User: A tyrosine sits on a strand of my target, a bacterial acyl-CoA thioesterase, where a 75-residue minibinder is modelled to dock. How do they meet?

Target: METTLDIIVRSTEIDVNGHVNNAKYLEYLEWGREEWYEACSLSYETFGALGIQTVTVNININYRKECKQGEHLSVSCRPAKMGRSSYVLQQEIRNGQGELCADALVTSVTMDSTTRTSREAPEELRKFFTSKDE

Starting binder: SDEEVLEAFVAEAKKIAKSFKKEGQPMFIIAIYPDEDAEYANVEITDANGNVLLSGLIAEKDIDELNERVFEVYD

In silico complex, binder last:
Amino acid sequence: METTLDIIVRSTEIDVNGHVNNAKYLEYLEWGREEWYEACSLSYETFGALGIQTVTVNININYRKECKQGEHLSVSCRPAKMGRSSYVLQQEIRNGQGELCADALVTSVTMDSTTRTSREAPEELRKFFTSKDE
Amino acid sequence: SDEEVLEAFVAEAKKIAKSFKKEGQPMFIIAIYPDEDAEYANVEITDANGNVLLSGLIAEKDIDELNERVFEVYD
């Protein structure tokens, strides 16, 4: 399952170099992941019913090309890697010409909501990843 | 060499990742490429507030390996 979210860069999102603020890129990526979870029927309520909470623990991001005010961006999200309780979503941010502006690997952990310890990822999530994840 | 730089960076990055995991804080690995043809990226490890905890110049070809090796901390 791969999803794409379309957004437009606003004038208030400019950083020290006159380009999109790094924190704003992370916000766009978060919105892209929300779109993916929704498309997978993995809402906050679904995880809650399973007694699970997901926690993002690491974001690896490559800034390759600058994005500017008024650009139309697409934010993709796809499953990349599944461990026992950790998983990786791969995301790309492309401009209106299809050029890769940023790409990211977002690592999250499935946690037991009650004990607040890591817990094996549920089948409802695991089924979207290959069984030979690294 | 590039290999020696990568090994040193990975070792320190894993220490930071383990500390952040224990405290429940997200860690960020940020690679900034100065242009499309860059063979090296400026890589920073930051917390959620953007505080830089580690930085180095890492070969573009090694970025995937860096990311994979840090993932081992979480699995």
């Amino acid at each position: 399952m791969e999803t794409t979210l379309d957004i437009i860069v606003r004038s208030t999102e400019i950083d020290v170099n006159g380009h999109v603020n790094n924190a704003k890129y992370l916000e766009y990526l978060e919105w892209g992941r929300e779109e993916w979870y929704e498309a997978c029927s993995l809402s906050y309520e679904t995880f809650g019913a399973l007694g699970i909470q997901t926690v993002t623990v690491n974001i690896n991001i490559n800034y390759r090309k600058e994005c500017k005010q008024g650009e139309h961006l697409s934010v993709s999200c796809r499953p990349a890697k599944m461990g026992r309780s950790s998983y990786v979503l791969q995301q790309e941010i492309r401009n209106g010409q299809g050029e890769l502006c940023a790409d990211a690997l977002v690592t999250s952990v499935t946690m037991d909501s009650t004990t607040r310890t890591s817990r094996e990822a549920p089948e409802e999530l695991r089924k979207f990843f290959t069984s030979k994840d690294e | 060499s590039d290999e020696e730089v990568l090994e040193a960076f990975v070792a320190e990055a894993k220490k930071i990742a383990k500390s952040f995991k224990k405290e429940g804080q997200p860690m960020f690995i940020i690679a900034i490429y100065p242009d499309e043809d860059a063979e090296y990226a400026n890589v920073e490890i930051t917390d959620a507030n953007g505080n830089v905890l580690l930085s180095g110049l890492i070969a573009e070809k090694d970025i995937d390996e860096l990311n994979e090796r840090v993932f081992e901390v979480y699995d």

Advisor: That is the target's Tyr63. The binder's first strand pairs backbone to backbone with the target from Val57 to Tyr63, while its second helix covers target Asn60, Val88 and Thr107. All structures and binding effects here are predictions, not experimental findings. Each round changes the reference, meaning the best binder so far.

User: Does changing tyrosine in for phenylalanine 71 make binding tighter or looser?

Advisor: Tighter, by prediction, and the change is kept. This helix position still rests against target Lys81, Val88 and Thr107, and the added hydroxyl hydrogen-bonds to target Ser86, which probably explains the gain.

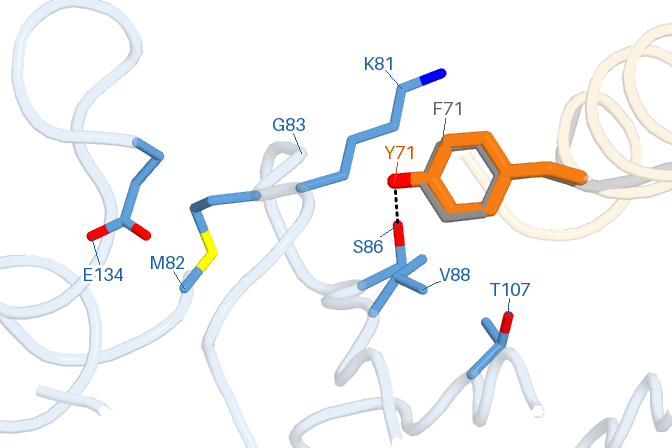
Phenylalanine 71 (gray) to tyrosine (orange), with target residues including Lys81, Ser86, Val88 and Thr107 in blue. Only one of the repeated predictions is pictured each time, with dashes for its possible hydrogen bonds; only those that persist from model to model count as bonds in the text.

User: With isoleucine 30 to glutamine, is the binder stronger or weaker?

Advisor: Stronger in the model, so Gln30 joins Tyr71 in the reference. This strand residue keeps its contact with target Ile61 and Tyr63 and adds a hydrogen bond to Tyr63. Glutamine seems to offer both a stem for packing and a useful polar tip.

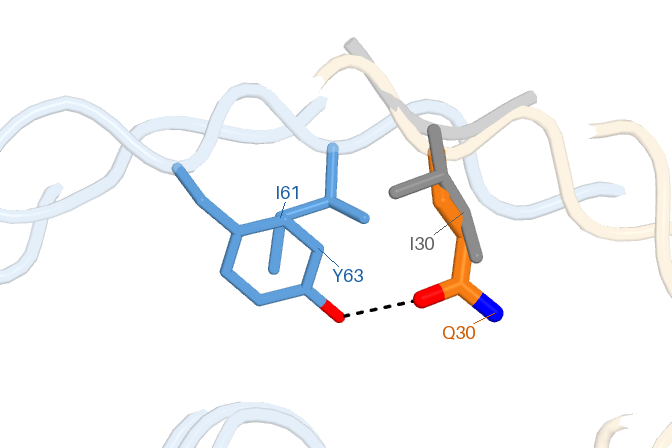
Isoleucine 30 to glutamine, beside target Ile61 and Tyr63.

User: What's the verdict on tyrosine 71 to leucine?

Advisor: Unfavourable, with much weaker predicted binding. Leucine reaches target Thr107 but loses Lys81, Ser86 and Val88, and binder Pro26, Met27 and Tyr74 also lose contacts. It looks too short to span the patch.

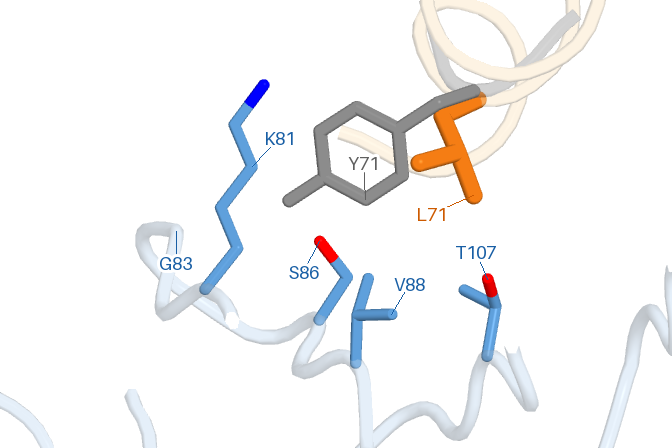
Tyrosine 71 to leucine, near target Lys81, Ser86, Val88 and Thr107.

User: Would methionine 27 to isoleucine help or hurt?

Advisor: It's predicted to hurt badly. Methionine's backbone bonds to target Val57, Asn58 and Ile59, whereas the variant cannot be placed reliably. Branching near the backbone might disturb that pairing, but this is conjecture.

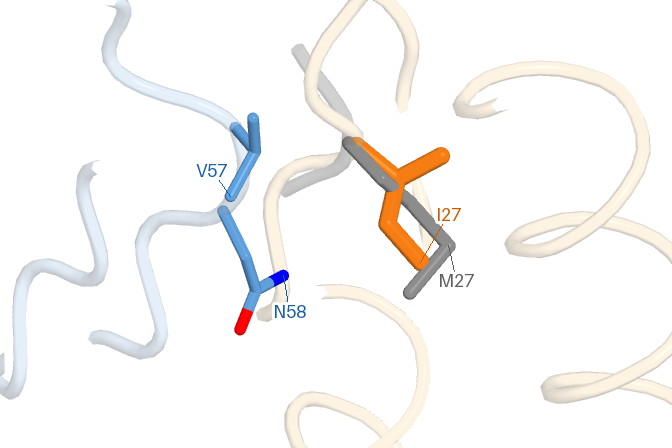
Methionine 27 to isoleucine, overlaid on the earlier pose by target Val57 and Asn58.

User: Is isoleucine 63 to tryptophan going to bind better or worse?

Advisor: Worse, the model says. On the binder's helix, isoleucine only grazes target Asn62. Tryptophan lies against target Asn60, Ile61 and Asn62, and binder Glu60 gains a salt bridge to target Arg64. These added contacts don't explain the decline.

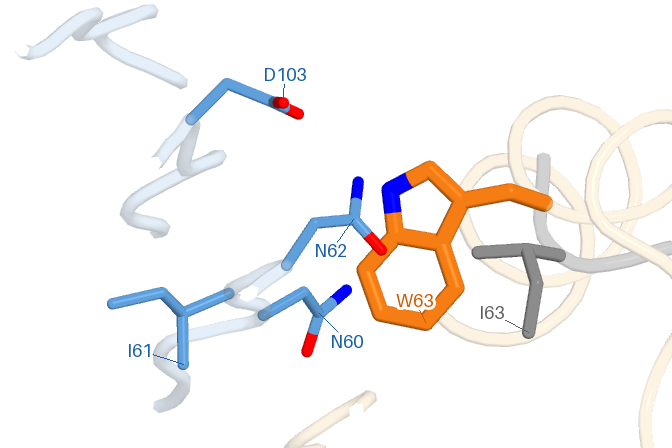
Isoleucine 63 to tryptophan, beside target Asn60, Ile61 and Asn62.

User: Does tyrosine 71 to phenylalanine bind more tightly or more loosely?

Advisor: More loosely than the reference, as modelled. The ring still meets target Lys81, Val88 and Thr107, but the Ser86 hydrogen bond goes, as does binder Met27's bond to target Asn58. This reversal supports the hydroxyl's value.

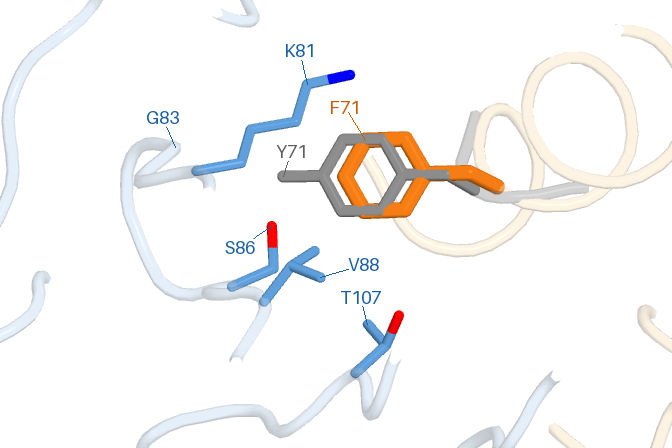
Tyrosine 71 to phenylalanine, near target Lys81, Ser86, Val88 and Thr107.

User: Would you call methionine 27 to leucine stronger or weaker?

Advisor: Weaker, by prediction. The backbone bonds to target Val57, Asn58 and Ile59 all survive, so the contacts give no reason. Since isoleucine also fares poorly, methionine's flexible, unbranched chain may matter.

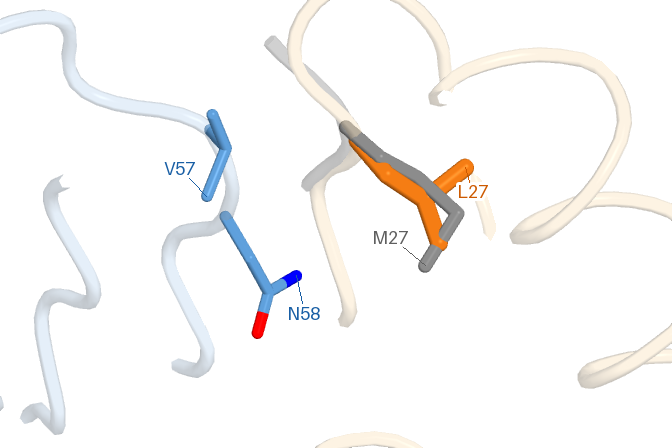
Methionine 27 to leucine, by target Val57 and Asn58.

User: What's the verdict on asparagine 67 to lysine?

Advisor: Unfavourable: computed binding falls sharply. This helix residue trades its hydrogen bond with target Asn60 for one with target Asn62, while binder Tyr33 loses its own bond to Asn62. The longer lysine may be competing with that tyrosine.

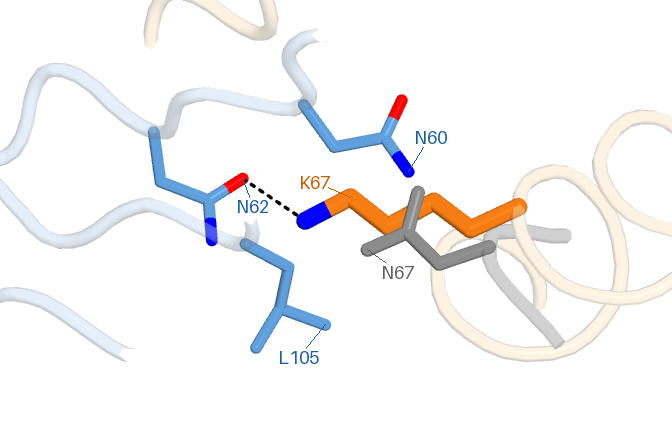
Asparagine 67 to lysine, near target Asn60, Asn62 and Leu105.

User: Would tyrosine 33 to glutamine help or hurt?

Advisor: It's expected to hurt a lot. Backbone pairing with target Tyr63 remains, and a hydrogen bond to target Arg64 appears. That apparently cannot replace the ring's packing against target Asn62 and Arg64 and its bond to Asn62.

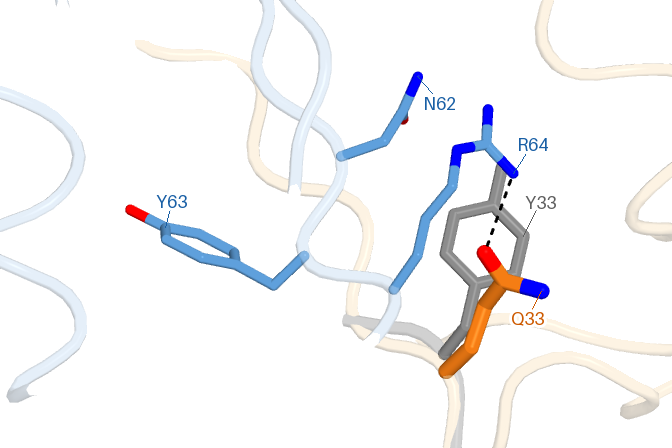
Tyrosine 33 to glutamine, beside target Asn62, Tyr63 and Arg64.

User: Will isoleucine 29 to glutamate bind better or worse?

Advisor: Far worse in the prediction, with no dependable docking. Isoleucine pairs with target Ile59 and Ile61 through its backbone and leans on target Asn60. A charge may be costly to bury midway along this strand.

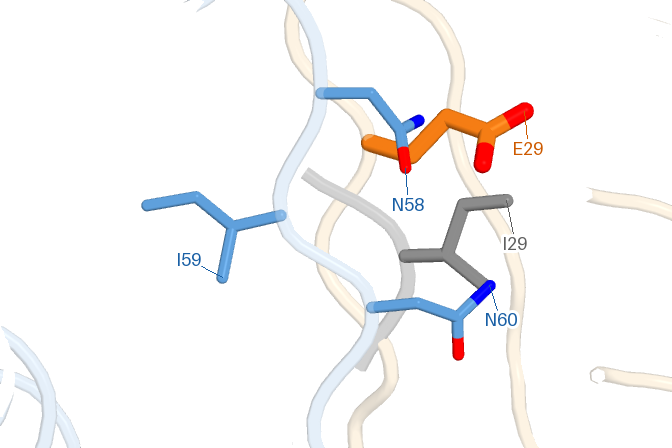
Isoleucine 29 to glutamate, by target Asn58, Ile59 and Asn60.

User: Does aspartate 75 to asparagine tighten or loosen binding?

Advisor: Neither; it's predicted to bind about as well, so the reference keeps aspartate. The binder's last residue only brushes target Gly83, Arg84 and Ser86, and asparagine still brushes Gly83 and Ser86. The side-chain charge seems to contribute little.

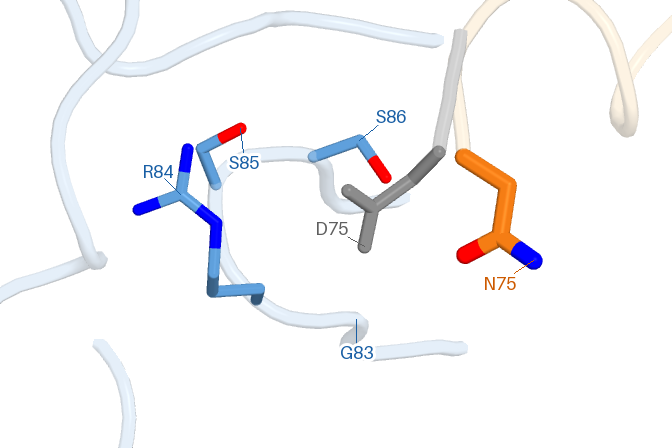
Aspartate 75 to asparagine, near target Gly83, Arg84 and Ser86.

User: Does isoleucine 32 to tyrosine give a stronger or weaker binder?

Advisor: Much weaker, as computed, and its placement is uncertain. Isoleucine makes only glancing contact with target Asn22 and Tyr63, but this strand position may lack room for a ring.

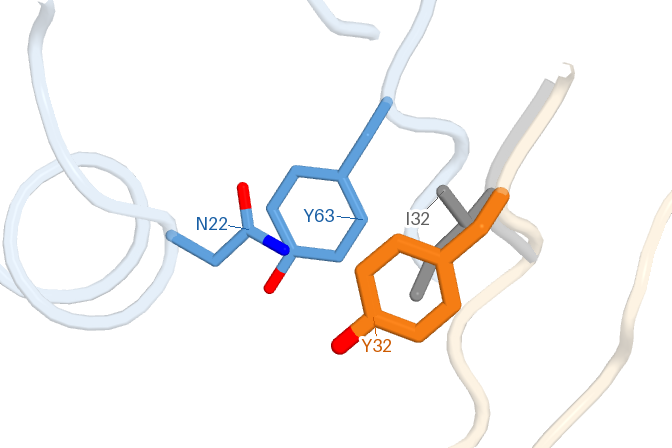
Isoleucine 32 to tyrosine, overlaid on the earlier pose by target Asn22 and Tyr63.

User: And the verdict on tyrosine 33 to asparagine?

Advisor: Unfavourable, with far weaker modelled binding. The contacts with target Asn62 and Arg64 vanish, leaving this position only its backbone pairing with target Tyr63. A new salt bridge from binder Glu60 to target Arg64 doesn't compensate. Neither amide appears able to stand in for the ring.

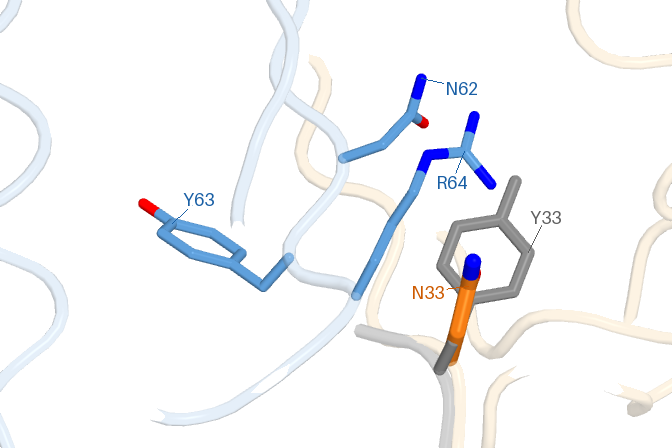
Tyrosine 33 to asparagine, beside target Asn62, Tyr63 and Arg64.

User: Would isoleucine 32 to valine help or hurt?

Advisor: No real effect is predicted, and isoleucine stays. Valine settles against target Tyr63, which isoleucine only skims. Given the tyrosine result, a compact aliphatic side chain seems to suit this spot.

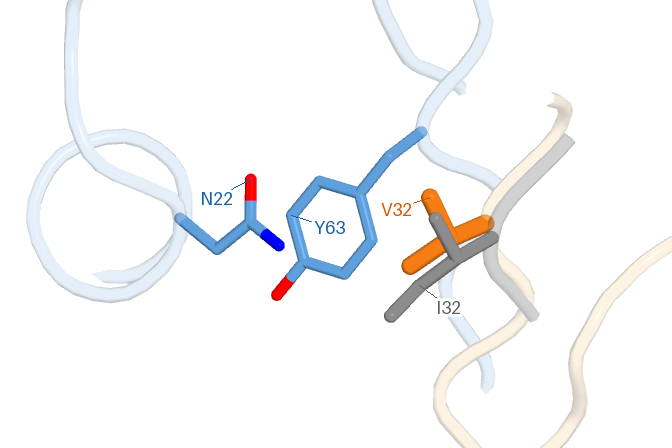
Isoleucine 32 to valine, by target Asn22 and Tyr63.

User: Is phenylalanine 28 to glutamine going to bind better or worse?

Advisor: Much worse, according to the model. The ring presses against target Leu26 and Ile59, which glutamine hardly reaches, and binder Met27 loses its bond to target Asn58. A polar amide is probably poor cover for this hydrophobic patch.

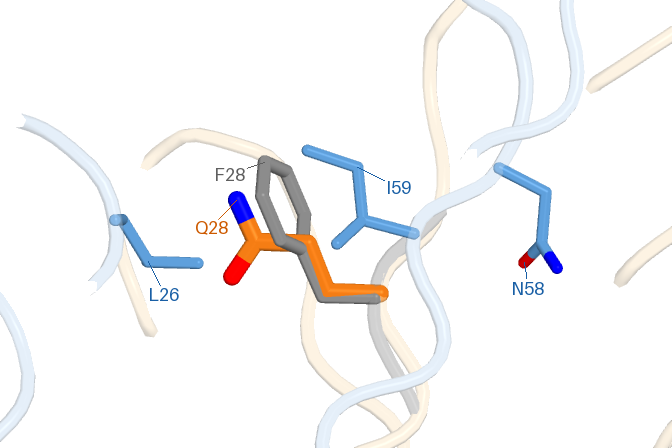
Phenylalanine 28 to glutamine, near target Leu26, Asn58 and Ile59.

User: Does isoleucine 29 to histidine bind more tightly or more loosely?

Advisor: Far more loosely, by prediction. No trustworthy arrangement emerges to compare with isoleucine's contacts along target Ile59, Asn60 and Ile61. Together with glutamate, this suggests a need for a hydrophobic, strand-favouring residue.

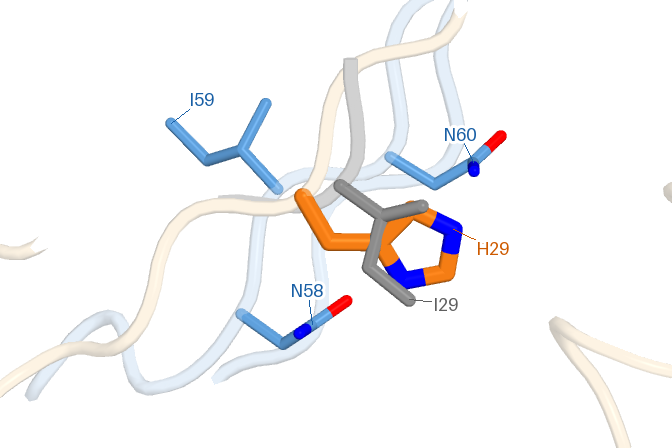
Isoleucine 29 to histidine, by target Asn58, Ile59 and Asn60.

User: With isoleucine 63 to valine, is the binder stronger or weaker?

Advisor: Weaker in the model. Both residues scarcely meet target Asn62, so the contacts leave this unexplained. With tryptophan also worse, isoleucine's size may simply fit better.

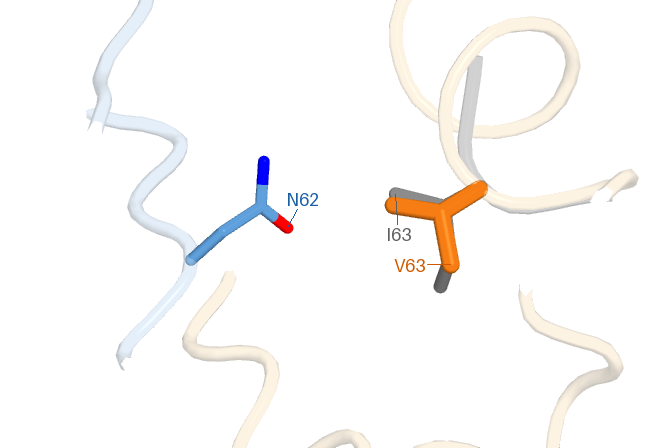
Isoleucine 63 to valine, beside target Asn62.

User: Which design comes out best?

Advisor: The one combining phenylalanine 71 to tyrosine with isoleucine 30 to glutamine. It is predicted to bind far better than the start, with a confidently modelled interface.

Final binder: SDEEVLEAFVAEAKKIAKSFKKEGQPMFIQAIYPDEDAEYANVEITDANGNVLLSGLIAEKDIDELNERVYEVYD

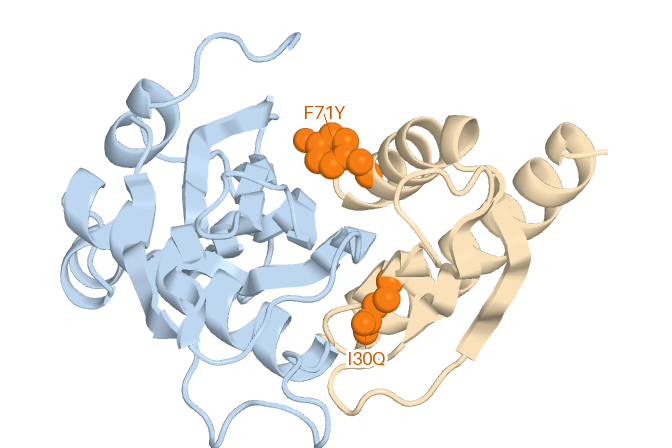
The final complex, with the target pale blue, the binder pale orange, and binder Gln30 and Tyr71 as orange spheres.

User: So what does this target want from a binder?

Advisor: The predictions favour a strand paired along target Val57 to Tyr63. On that binder strand, they prefer unbranched Met27, hydrophobic Phe28 and Ile29, a hydrogen-bonding Gln30, compact isoleucine or valine at 32, and Tyr33's ring over target Asn62 and Arg64. On the binder's helix, they prefer medium-sized Ile63, a short amide at 67 for target Asn60, and Tyr71, whose ring packs while its hydroxyl reaches target Ser86.

They argue against glutamine at binder position 28, charged or polar residues at 29, bulk at 32, lysine at 67, and removing either ring at 33 or 71. Both predicted gains add a hydrogen bond while preserving the existing packing, whereas extra contacts alone do not ensure a better design.